The target is a putative 2-succinyl-6-hydroxy-2,4-cyclohexadiene-1-carboxylate synthase from Eubacteriales.

Target sequence: MFITIDNIRYAVVTRGTGPPMLCLHGFAENFSTWDFIHLEHCQMVLVDLIGHGHSDKPESLAPYRVSAIIGQLHKLMQLLGHQKYALMGYSMGGRLALAYTLAYPQEITRLVLESSSYGECDTQNRARRRNHDVWLAKAILVNGIEWFNGYWSGLDLFTSQQNLPHNIRDKISERRLLNLPHALANTLLGNGQGNFPCLQEQITHLSVPVLYINGEYDDKYRNIGAEFAQLNPGIRRETIRDAGHNNHIEKPHLFNEVVNNWLLY

The binder is a nanobody (VHH), starting from this sequence: QVQLQESGGGLVQPGGSLRLSCAASGFTIGNYFMSWVRQAPGEGREWVSSIAPFDDDAYYADSVKGRFTIARDNVKNTLYLLMDSLKSDDTAVYYCARETPLQGFDSWGQGTQVTVSS

Predicted complex (target, then binder):
């Protein structure tokens, strides 16, 4: 279905029955990233984020900013008639899910963060990340989406994906190739890591139950998971064995088991 | 194997100059953000400078702008930091690091000591 918020048309698919869970995909993905995830006793609300999939890709930057995205997603959930729901996010979608939960904590029953961060809190490091976001946005605009697919798939972070079946690897690549350069550039400039606020202090006060998931081979995000737990000891951590950065594609059965068990108890 | 090896550190007087080198192997430095990061005694690591892939856009921390220059030689697969007008505050171990969009700094050298002292 399509839902229009502030003149932005969002593609939305629902799957399953039970309490709703809003699911947010990563950078350069779409809601098909969740195709192997089947949660028991849960209605998955799958959205294509702004600039991605079949959702609108406006030329202006403003609607890609963090506060604009979470405000639009909140109106989307209200229009769907959801007042209390779980939230799950992967990588970029995880940063957005965290910011969303902190803005609307009374509406979020549970939060699942996969391979996600809480922002860069050192001012110089945040500026450095912004420089990277600006450079990558320019590189995508200049070199196009085929260059981006090669660049992105070659990052060491995704080395473990080389072990996936060929048809799954092709699907991941085809998904990236459907993106538009201007929309990916605006995503980086609007809500890339260098433009995402530091949420460290706010995590210490978060009362929403949180599950943090990282892959065994994803040392950076495993360490970030430990930082989340140090900031808030109530945060539960799970490591998916033999998985890299994208656990829900690389080990979907283990990912399903972990999330299903946590949602039930 | 990704490997980074720094050299060129040493003792220098205030106002002096020094050139650091970082030899890279196991990857092409021209395809990555490459950075210099320093750590003074008892301090955390401080980002100093970065150079972008392909077009060599350079970025500097405010503390070193106008005094330090980052450069890259893609033929030698070597990163450089040219340090001028050195101050005692520049005393640190200097690390060469590779950066990616999602992981940040994912590979580090062993570091080279720079000491600015009269």
């Amino acid at each position: 279905m399509f839902i229009t918020i502030d003149n932005i048309r969002y593609a939305v698919v629902t799957r399953g029955t039970g309490p709703p869970m809003l699911c947010l995909h990563g950078f350069a993905e779409n809601f098909s990233t969740w195709d192997f995830i089947h949660l028991e006793h849960c209605q998955m609300v799958l959205v294509d984020l702004i600039g991605h999939g079949h959702s609108d890709k406006p030329e202006s930057l403003a609607p890609y900013r963090v506060s604009a995205i979470i405000g639009q997603l909140h109106k989307l959930m209200q229009l769907l008639g959801h007042q209390k729901y779980a939230l799950m996010g992967y990588s970029m979608g995880g940063r957005l899910a965290l910011a969303y939960t902190l803005a609307y904590p009374q509406e979020i029953t549970r939060l699942v963060l996969e391979s996600s961060s809480y922002g860069e809190c050192d001012t110089q490091n945040r500026a450095r990340r912004r420089n990277h976001d600006v450079w990558l946005a320019k590189a995508i605009l200049v070199n196009g989406i085929e260059w981006f697919n090669g660049y992105w798939s070659g990052l060491d972070l995704f080395t473990s994906q080389q072990n996936l079946p060929h048809n799954i690897r092709d699907k991941i690549s085809e998904r990236r190739l459907l993106n538009l350069p201007h929309a990916l550039a605006n995503t980086l400039l609007g809500n890339g890591q260098g433009n995402f606020p530091c949420l460290q202090e706010q995590i210490t006060h978060l009362s929403v139950p949180v599950l943090y998931i990282n892959g065994e081979y994803d040392d950076k995000y495993r360490n970030i998971g430990a930082e989340f737990a140090q900031l808030n000891p109530g945060i539960r951590r799970e490591t998916i064995r033999d998985a890299g950065h994208n656990n829900h594609i690389e080990k979907p059965h283990l990912f399903n088991e972990v999330v299903n068990n946590w949602l039930l108890y | 194997q990704v490997q980074l090896q720094e050299s060129g550190g040493g003792l220098v007087q205030p106002g002096g100059s020094l050139r650091l080198s970082c030899a890279a192997s196991g990857f092409t430095i021209g395809n990555y953000f490459m950075s210099w990061v320093r750590q003074a005694p008892g301090e955390g690591r401080e980002w100093v400078s970065s150079i972008a892939p392909f077009d060599d856009d350079a970025y500097y921390a405010d503390s070193v702008k106008g005094r330090f220059t980052i450069a890259r030689d893609n033929v030698k697969n070597t990163l450089y930091l040219l340090m001028d007008s050195l101050k005692s505050d520049d005393t640190a171990v200097y690390y060469c690091a590779r950066e990616t969009p999602l992981q940040g700094f994912d590979s580090w050298g062993q570091g080279t000591q720079v000491t600015v002292s009269s």

The site on the target combines helical residues from Gln124 to Lys138, along with Tyr151, Trp152, Lys220 and Tyr221, and loop residues Leu155 to Phe158 and Gln193. Numbering runs sequentially along each chain and follows no antibody scheme. All structures and outcomes here are computed, and none is measured in a laboratory. Each variant is built on and compared with the baseline, the best design so far.

## Variant 1: p.Phe33Trp

Problem: In the binder's CDR1, Phe33 rests against target His132 and Trp135. What does a larger aromatic ring do here?

Solution: The variant comes out ahead in the prediction and becomes the baseline. Trp33 keeps the same partners, and its broader indole probably covers them more fully. Contacts also shift elsewhere: for example, binder Asp57 reaches target Trp135, while binder Pro101 leaves target Trp152 and Gln193.

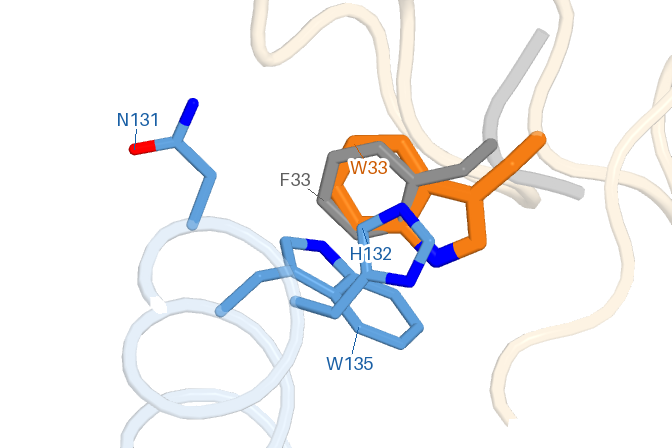
The replacement p.Phe33Trp, with the old side chain in gray, the new one in orange, and target Asn131, His132 and Trp135 in blue. Dashes in these pictures mark polar contacts in a single prediction; only those that persist from model to model count as bonds in the text.

## Variant 2: p.Phe105Gln

Problem: Phe105, in the binder's CDR3, lies against target Arg128. How does polar glutamine compare?

Solution: It scores below the baseline, so Phe105 stays. Gln105 only grazes Arg128. An aromatic face is probably a better partner than an amide for arginine's flat, positively charged end.

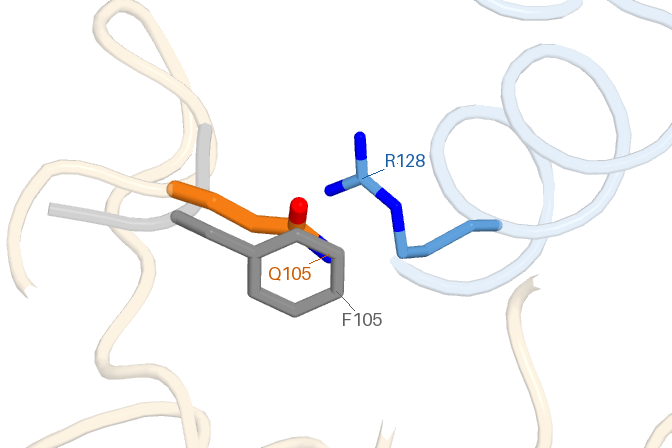
The replacement p.Phe105Gln beside target Arg128.

## Variant 3: p.Glu99Asp

Problem: Binder Glu99, in CDR3, forms a salt bridge with target Arg128 and touches target His132. What follows from shortening it by one carbon?

Solution: The replacement is computed to be favorable and joins the baseline. Asp99 keeps the salt bridge and adds a hydrogen bond to His132, while the neighboring binder backbone gains hydrogen bonds to target Arg129 and Tyr221. The shorter acid may let the loop settle more snugly.

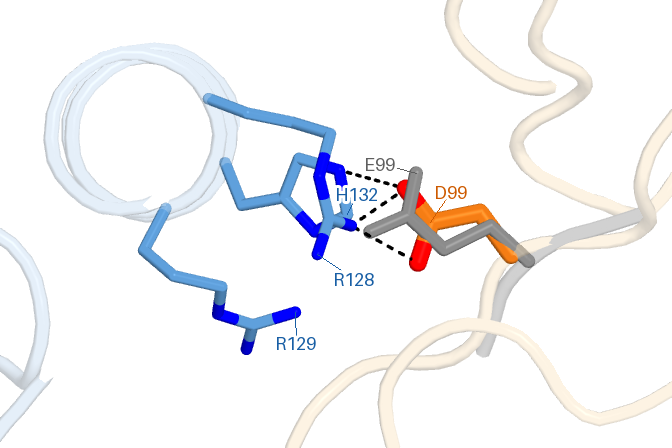
The replacement p.Glu99Asp with target Arg128, Arg129 and His132.

## Variant 4: p.Leu102Gly

Problem: Leu102 of the binder's CDR3 nestles against target Trp152 and Leu157, and its backbone hydrogen-bonds to target Tyr221. What happens without its side chain?

Solution: This variant is expected to be a weaker binder and is set aside. Gly102 has a backbone hydrogen bond to target Lys220 in place of leucine's contacts. Lost hydrophobic burial is the likely cost, perhaps along with a floppier loop.

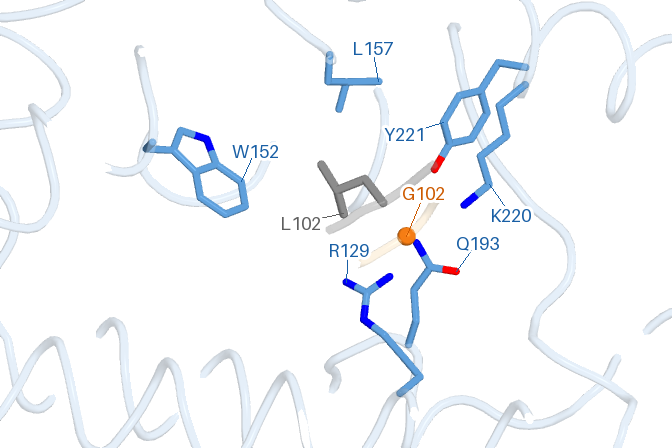
The replacement p.Leu102Gly among target residues including Trp152, Leu157, Lys220 and Tyr221.

## Variant 5: p.Asp55Ser

Problem: In CDR2, binder Asp55 touches target Trp135 and hydrogen-bonds to it. How does a small, neutral serine fare?

Solution: It scores about level with the baseline, which keeps Asp55. Ser55 hardly reaches Trp135, suggesting that the aspartate's contact adds little.

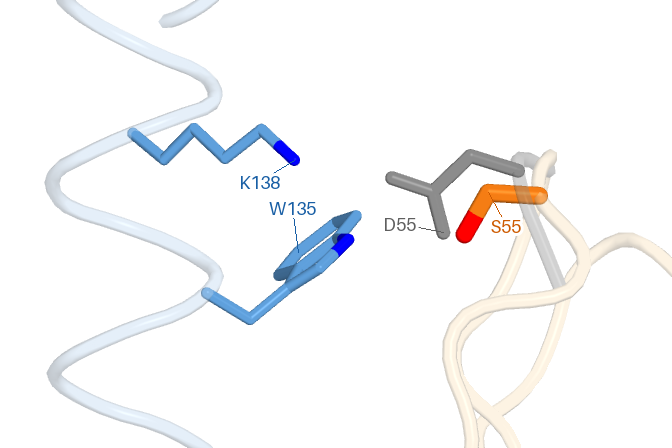
The replacement p.Asp55Ser with target Trp135 and Lys138.

## Variant 6: p.Tyr59Val

Problem: Binder Tyr59, also in CDR2, leans on target Asn131. What is the effect of a compact, branched valine?

Solution: Valine comes out behind in the prediction, and Tyr59 remains. Val59 still touches Asn131, but binder Asp57 loses its salt bridge to target Lys138. The ring may offer a broader surface and help position its CDR2 neighbors.

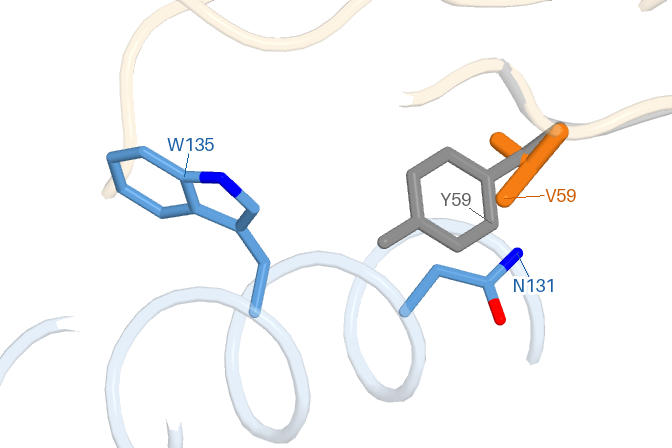
The replacement p.Tyr59Val with target Asn131 and Trp135.

## Variant 7: p.Trp33Gln

Problem: In the current baseline, binder Trp33 spans target Asn131, His132 and Trp135. What if a flexible amide takes its place?

Solution: The variant scores far below the baseline and is dropped. Gln33 still touches His132 and Trp135, even hydrogen-bonding to the latter, but loses Asn131. Binder Tyr32 and Phe54 also part from target Asp156 and Tyr151, respectively. New polar contacts apparently cannot make up for a broad aromatic surface.

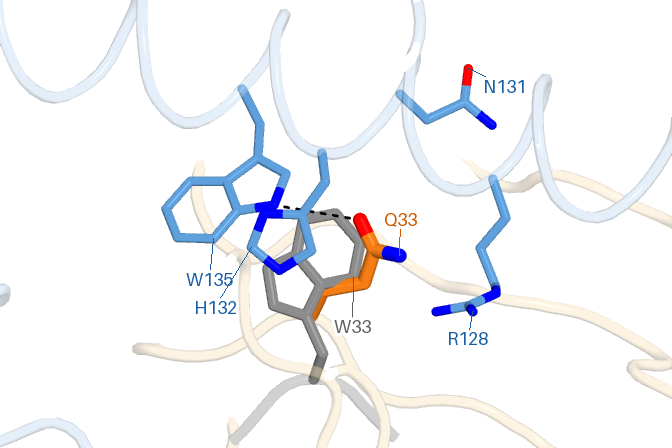
The replacement p.Trp33Gln with target Arg128, Asn131, His132 and Trp135.

## Variant 8: p.Thr100Gln

Problem: Binder Thr100, in CDR3, makes a backbone hydrogen bond to target Arg129. Does a longer polar side chain change anything?

Solution: The variant is expected to be a stronger binder, and Gln100 is carried forward. It preserves the backbone bond and also touches and hydrogen-bonds to target Asp156. The extra length probably brings a hydrogen-bond donor within reach of that acid.

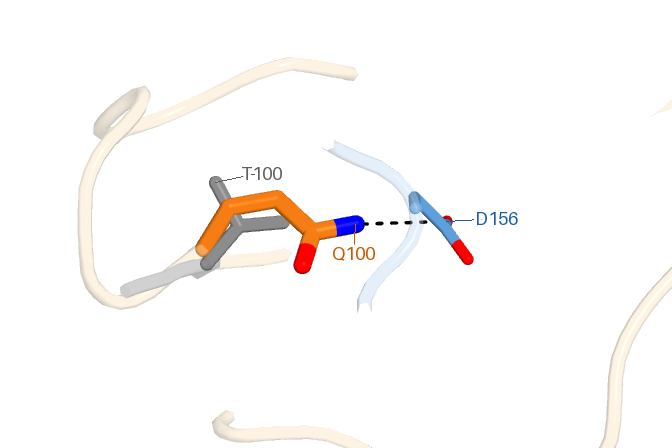
The replacement p.Thr100Gln beside target Asp156.

## Variant 9: p.Phe105Asp

Problem: The ring of binder Phe105 still meets target Arg128. How does a negative charge fare near this arginine?

Solution: It is computed to be strongly unfavorable, leaving the baseline unchanged. Asp105 finds no lasting partner on the target, and the salt bridge between binder Arg98 and target Asp156 disappears. The ring may therefore support the shape of CDR3 as well as covering Arg128. A nearby opposite charge does not guarantee a salt bridge.

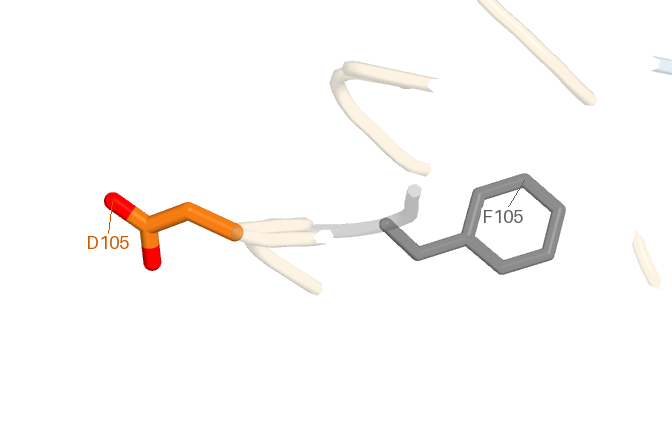
The replacement p.Phe105Asp, with the baseline binder superimposed on the variant's pose.

## Variant 10: p.Asp55Glu

Problem: Binder Asp55 touches and hydrogen-bonds to target Trp135. What does the same charge on a longer side chain do?

Solution: The prediction is essentially a tie, and Asp55 stays. Glu55 has no persistent contact with the target, which again suggests that the bond to Trp135 is dispensable.

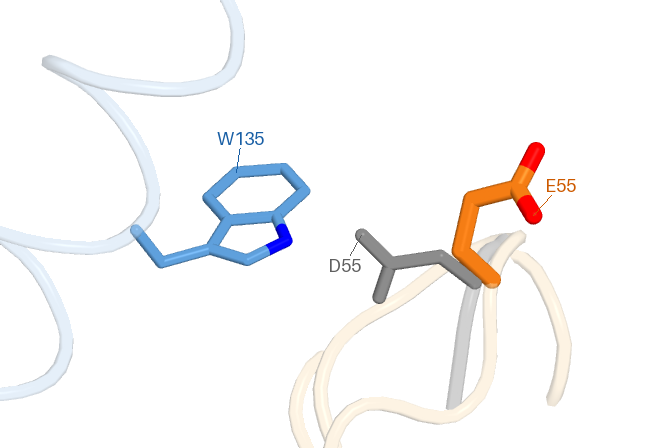
The replacement p.Asp55Glu with target Trp135.

## Variant 11: p.Trp33Arg

Problem: Binder Trp33 covers target Asn131, His132 and Trp135. How does arginine, also large but positively charged, compare?

Solution: Arginine comes out far behind in the prediction and is not kept. Arg33 touches only His132, and binder Asp99 loses its hydrogen bond to that histidine. Taken with phenylalanine and glutamine, this points to a preference for a wide aromatic face over length alone.

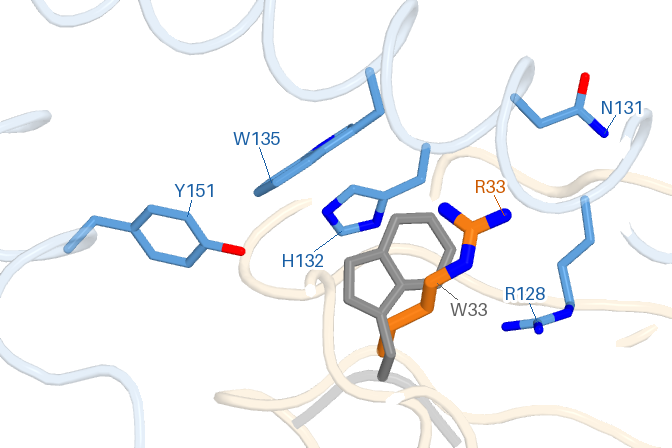
The replacement p.Trp33Arg with target Arg128, Asn131, His132, Trp135 and Tyr151.

## Variant 12: p.Phe54Ile

Problem: Phe54 in the binder's CDR2 sits against target Trp135 and Tyr151. What happens with isoleucine, which is hydrophobic but has no ring?

Solution: The replacement is computed to be roughly neutral, and the baseline retains Phe54. Ile54 gives up those contacts and merely brushes target Trp147. The contacts do not explain why this costs so little.

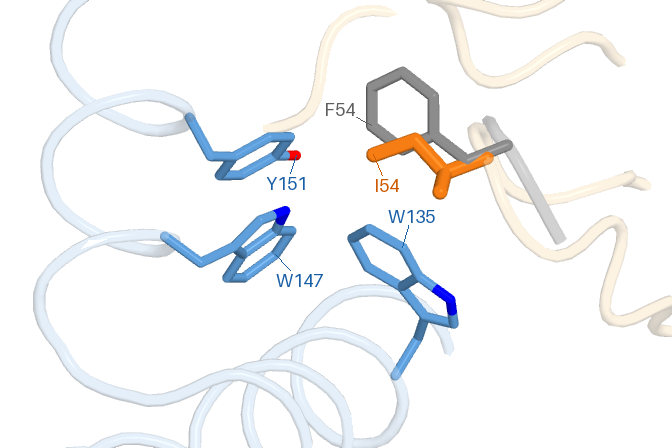
The replacement p.Phe54Ile with target Trp135, Trp147 and Tyr151.

## Variant 13: p.Gln103Asn

Problem: Binder Gln103, in CDR3, lies along target Leu157 and Lys220 and hydrogen-bonds to the backbone of Leu157. What comes of shortening this amide?

Solution: Asparagine scores below glutamine, so Gln103 is retained. Asn103 touches Leu157 but loses the hydrogen bond and the Lys220 contact. The nearby binder backbone gains a bond to Lys220 while losing others to target Arg129 and Tyr221. Glutamine's reach seems to hold this stretch in place.

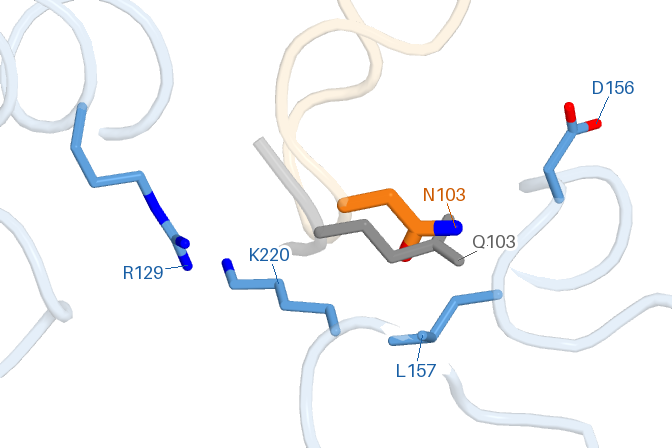
The replacement p.Gln103Asn with target Arg129, Asp156, Leu157 and Lys220.

## Variant 14: p.Arg98Tyr

Problem: Near the start of CDR3, binder Arg98 forms a salt bridge with target Asp156. How does tyrosine fare in this position?

Solution: The result is expected to be a much weaker binder, and Arg98 stays. Tyr98 hydrogen-bonds to Asp156, but the charge pairing is gone, as is the hydrogen bond from binder Tyr32 to the same acid. Positive charge probably matters all the more because binder Asp106 also lies close to Asp156.

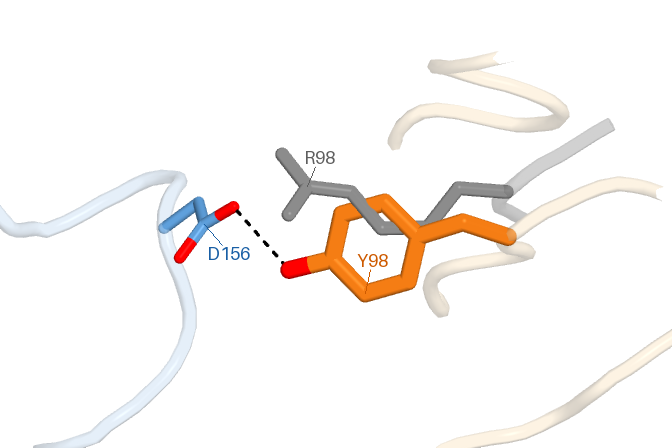
The replacement p.Arg98Tyr beside target Asp156.

## Variant 15: p.Asp55Ala

Problem: Alanine removes the carboxylate of binder Asp55, which hydrogen-bonds to target Trp135. What is the effect?

Solution: The variant comes out about even in the prediction, so the baseline stands. Ala55 makes no stable target contact. Like serine and glutamate, it suggests that little depends on this side chain.

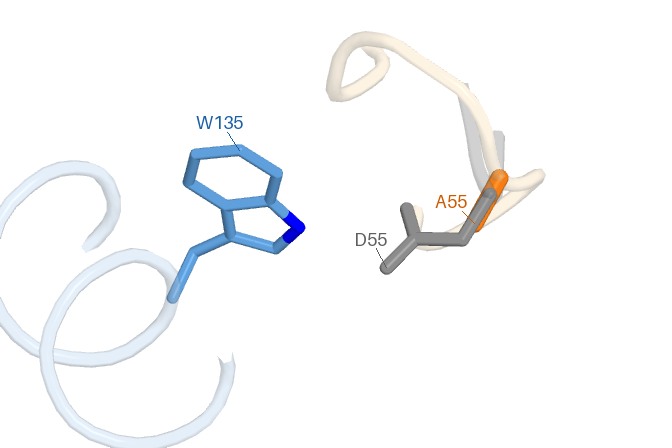
The replacement p.Asp55Ala with target Trp135.

## Variant 16: p.Asp99Lys

Problem: Binder Asp99 forms a salt bridge with target Arg128 and a hydrogen bond with target His132. What does a longer, positive side chain do?

Solution: Lysine is computed to be highly unfavorable, and Asp99 remains. The variant cannot be placed reliably on the target, so its contacts are unknown. Both acids tried here pair with Arg128, which makes charge repulsion a plausible cause.

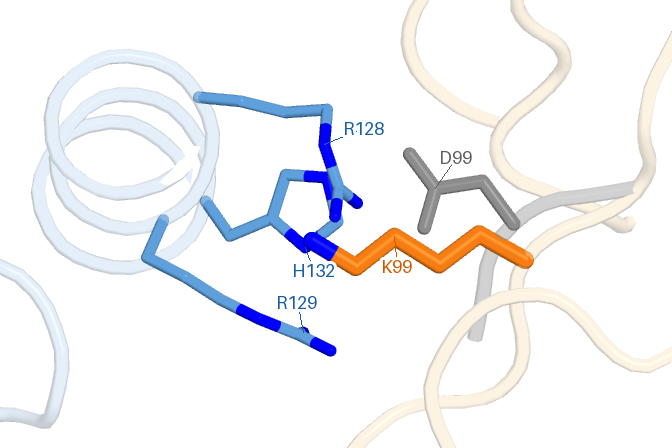
The replacement p.Asp99Lys, superimposed on the baseline's pose, with target Arg128, Arg129 and His132.

## Variant 17: p.Phe105Gln

Problem: Binder Phe105 rests on target Arg128. How does glutamine compare now that the baseline carries Asp99 and Gln100?

Solution: This time it scores far below the baseline and is again set aside. Gln105 does contact Arg128, but binder Glu46, in the framework, leaves target Gln124, and binder Gln100 loses its backbone bond to target Arg129. Simply touching the arginine appears insufficient, consistent with the ring also helping to seat the binder.

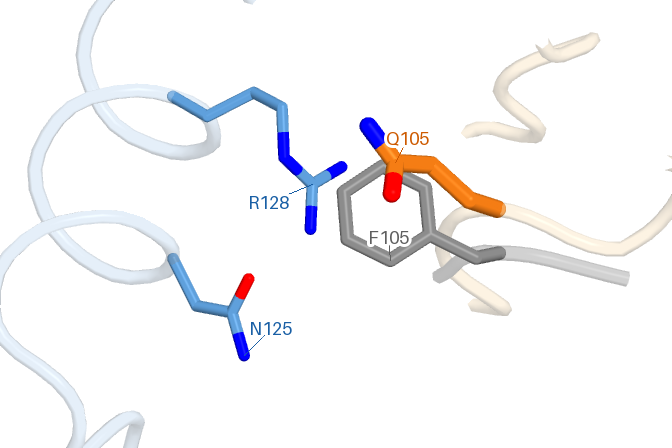
The replacement p.Phe105Gln with target Asn125 and Arg128.

## The resulting design

The best design overall is p.Phe33Trp + p.Glu99Asp + p.Thr100Gln. It scores far above the starting nanobody, and its interface is predicted with confidence.

Final sequence: QVQLQESGGGLVQPGGSLRLSCAASGFTIGNYWMSWVRQAPGEGREWVSSIAPFDDDAYYADSVKGRFTIARDNVKNTLYLLMDSLKSDDTAVYYCARDQPLQGFDSWGQGTQVTVSS

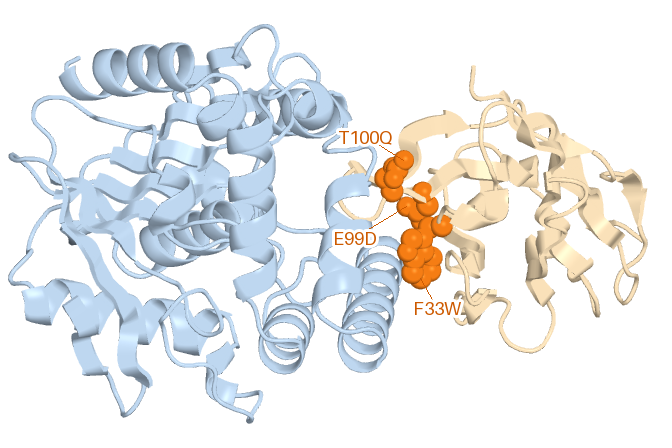
The whole final complex, with the target in pale blue, the binder in pale orange and the side chains that differ from the start as orange spheres.

The predictions favor an interface carried mainly by the binder's CDR3 and position 33. Facing the target's helical stretch, they favor a broad aromatic at binder position 33, tryptophan above phenylalanine, over target Asn131, His132 and Trp135. They also prefer a short acid at binder position 99 for target Arg128 and His132, phenylalanine at 105 against that same arginine, and tyrosine over valine at 59 beside target Asn131.

Around the target's loop, the predictions favor meeting Asp156 with a positive charge from binder Arg98 and a long hydrogen-bond donor from binder Gln100. They prefer a hydrophobic side chain at binder position 102, against target Trp152 and Leu157, and an amide at 103 long enough to reach that leucine's backbone.

Binder positions 54 and 55 tolerate the replacements tried. What the predictions advise against is trading the binder's rings at 33 or 105 for polar or charged side chains, removing the charge at 98, reversing it at 99, or trimming the side chains at 59, 102 and 103.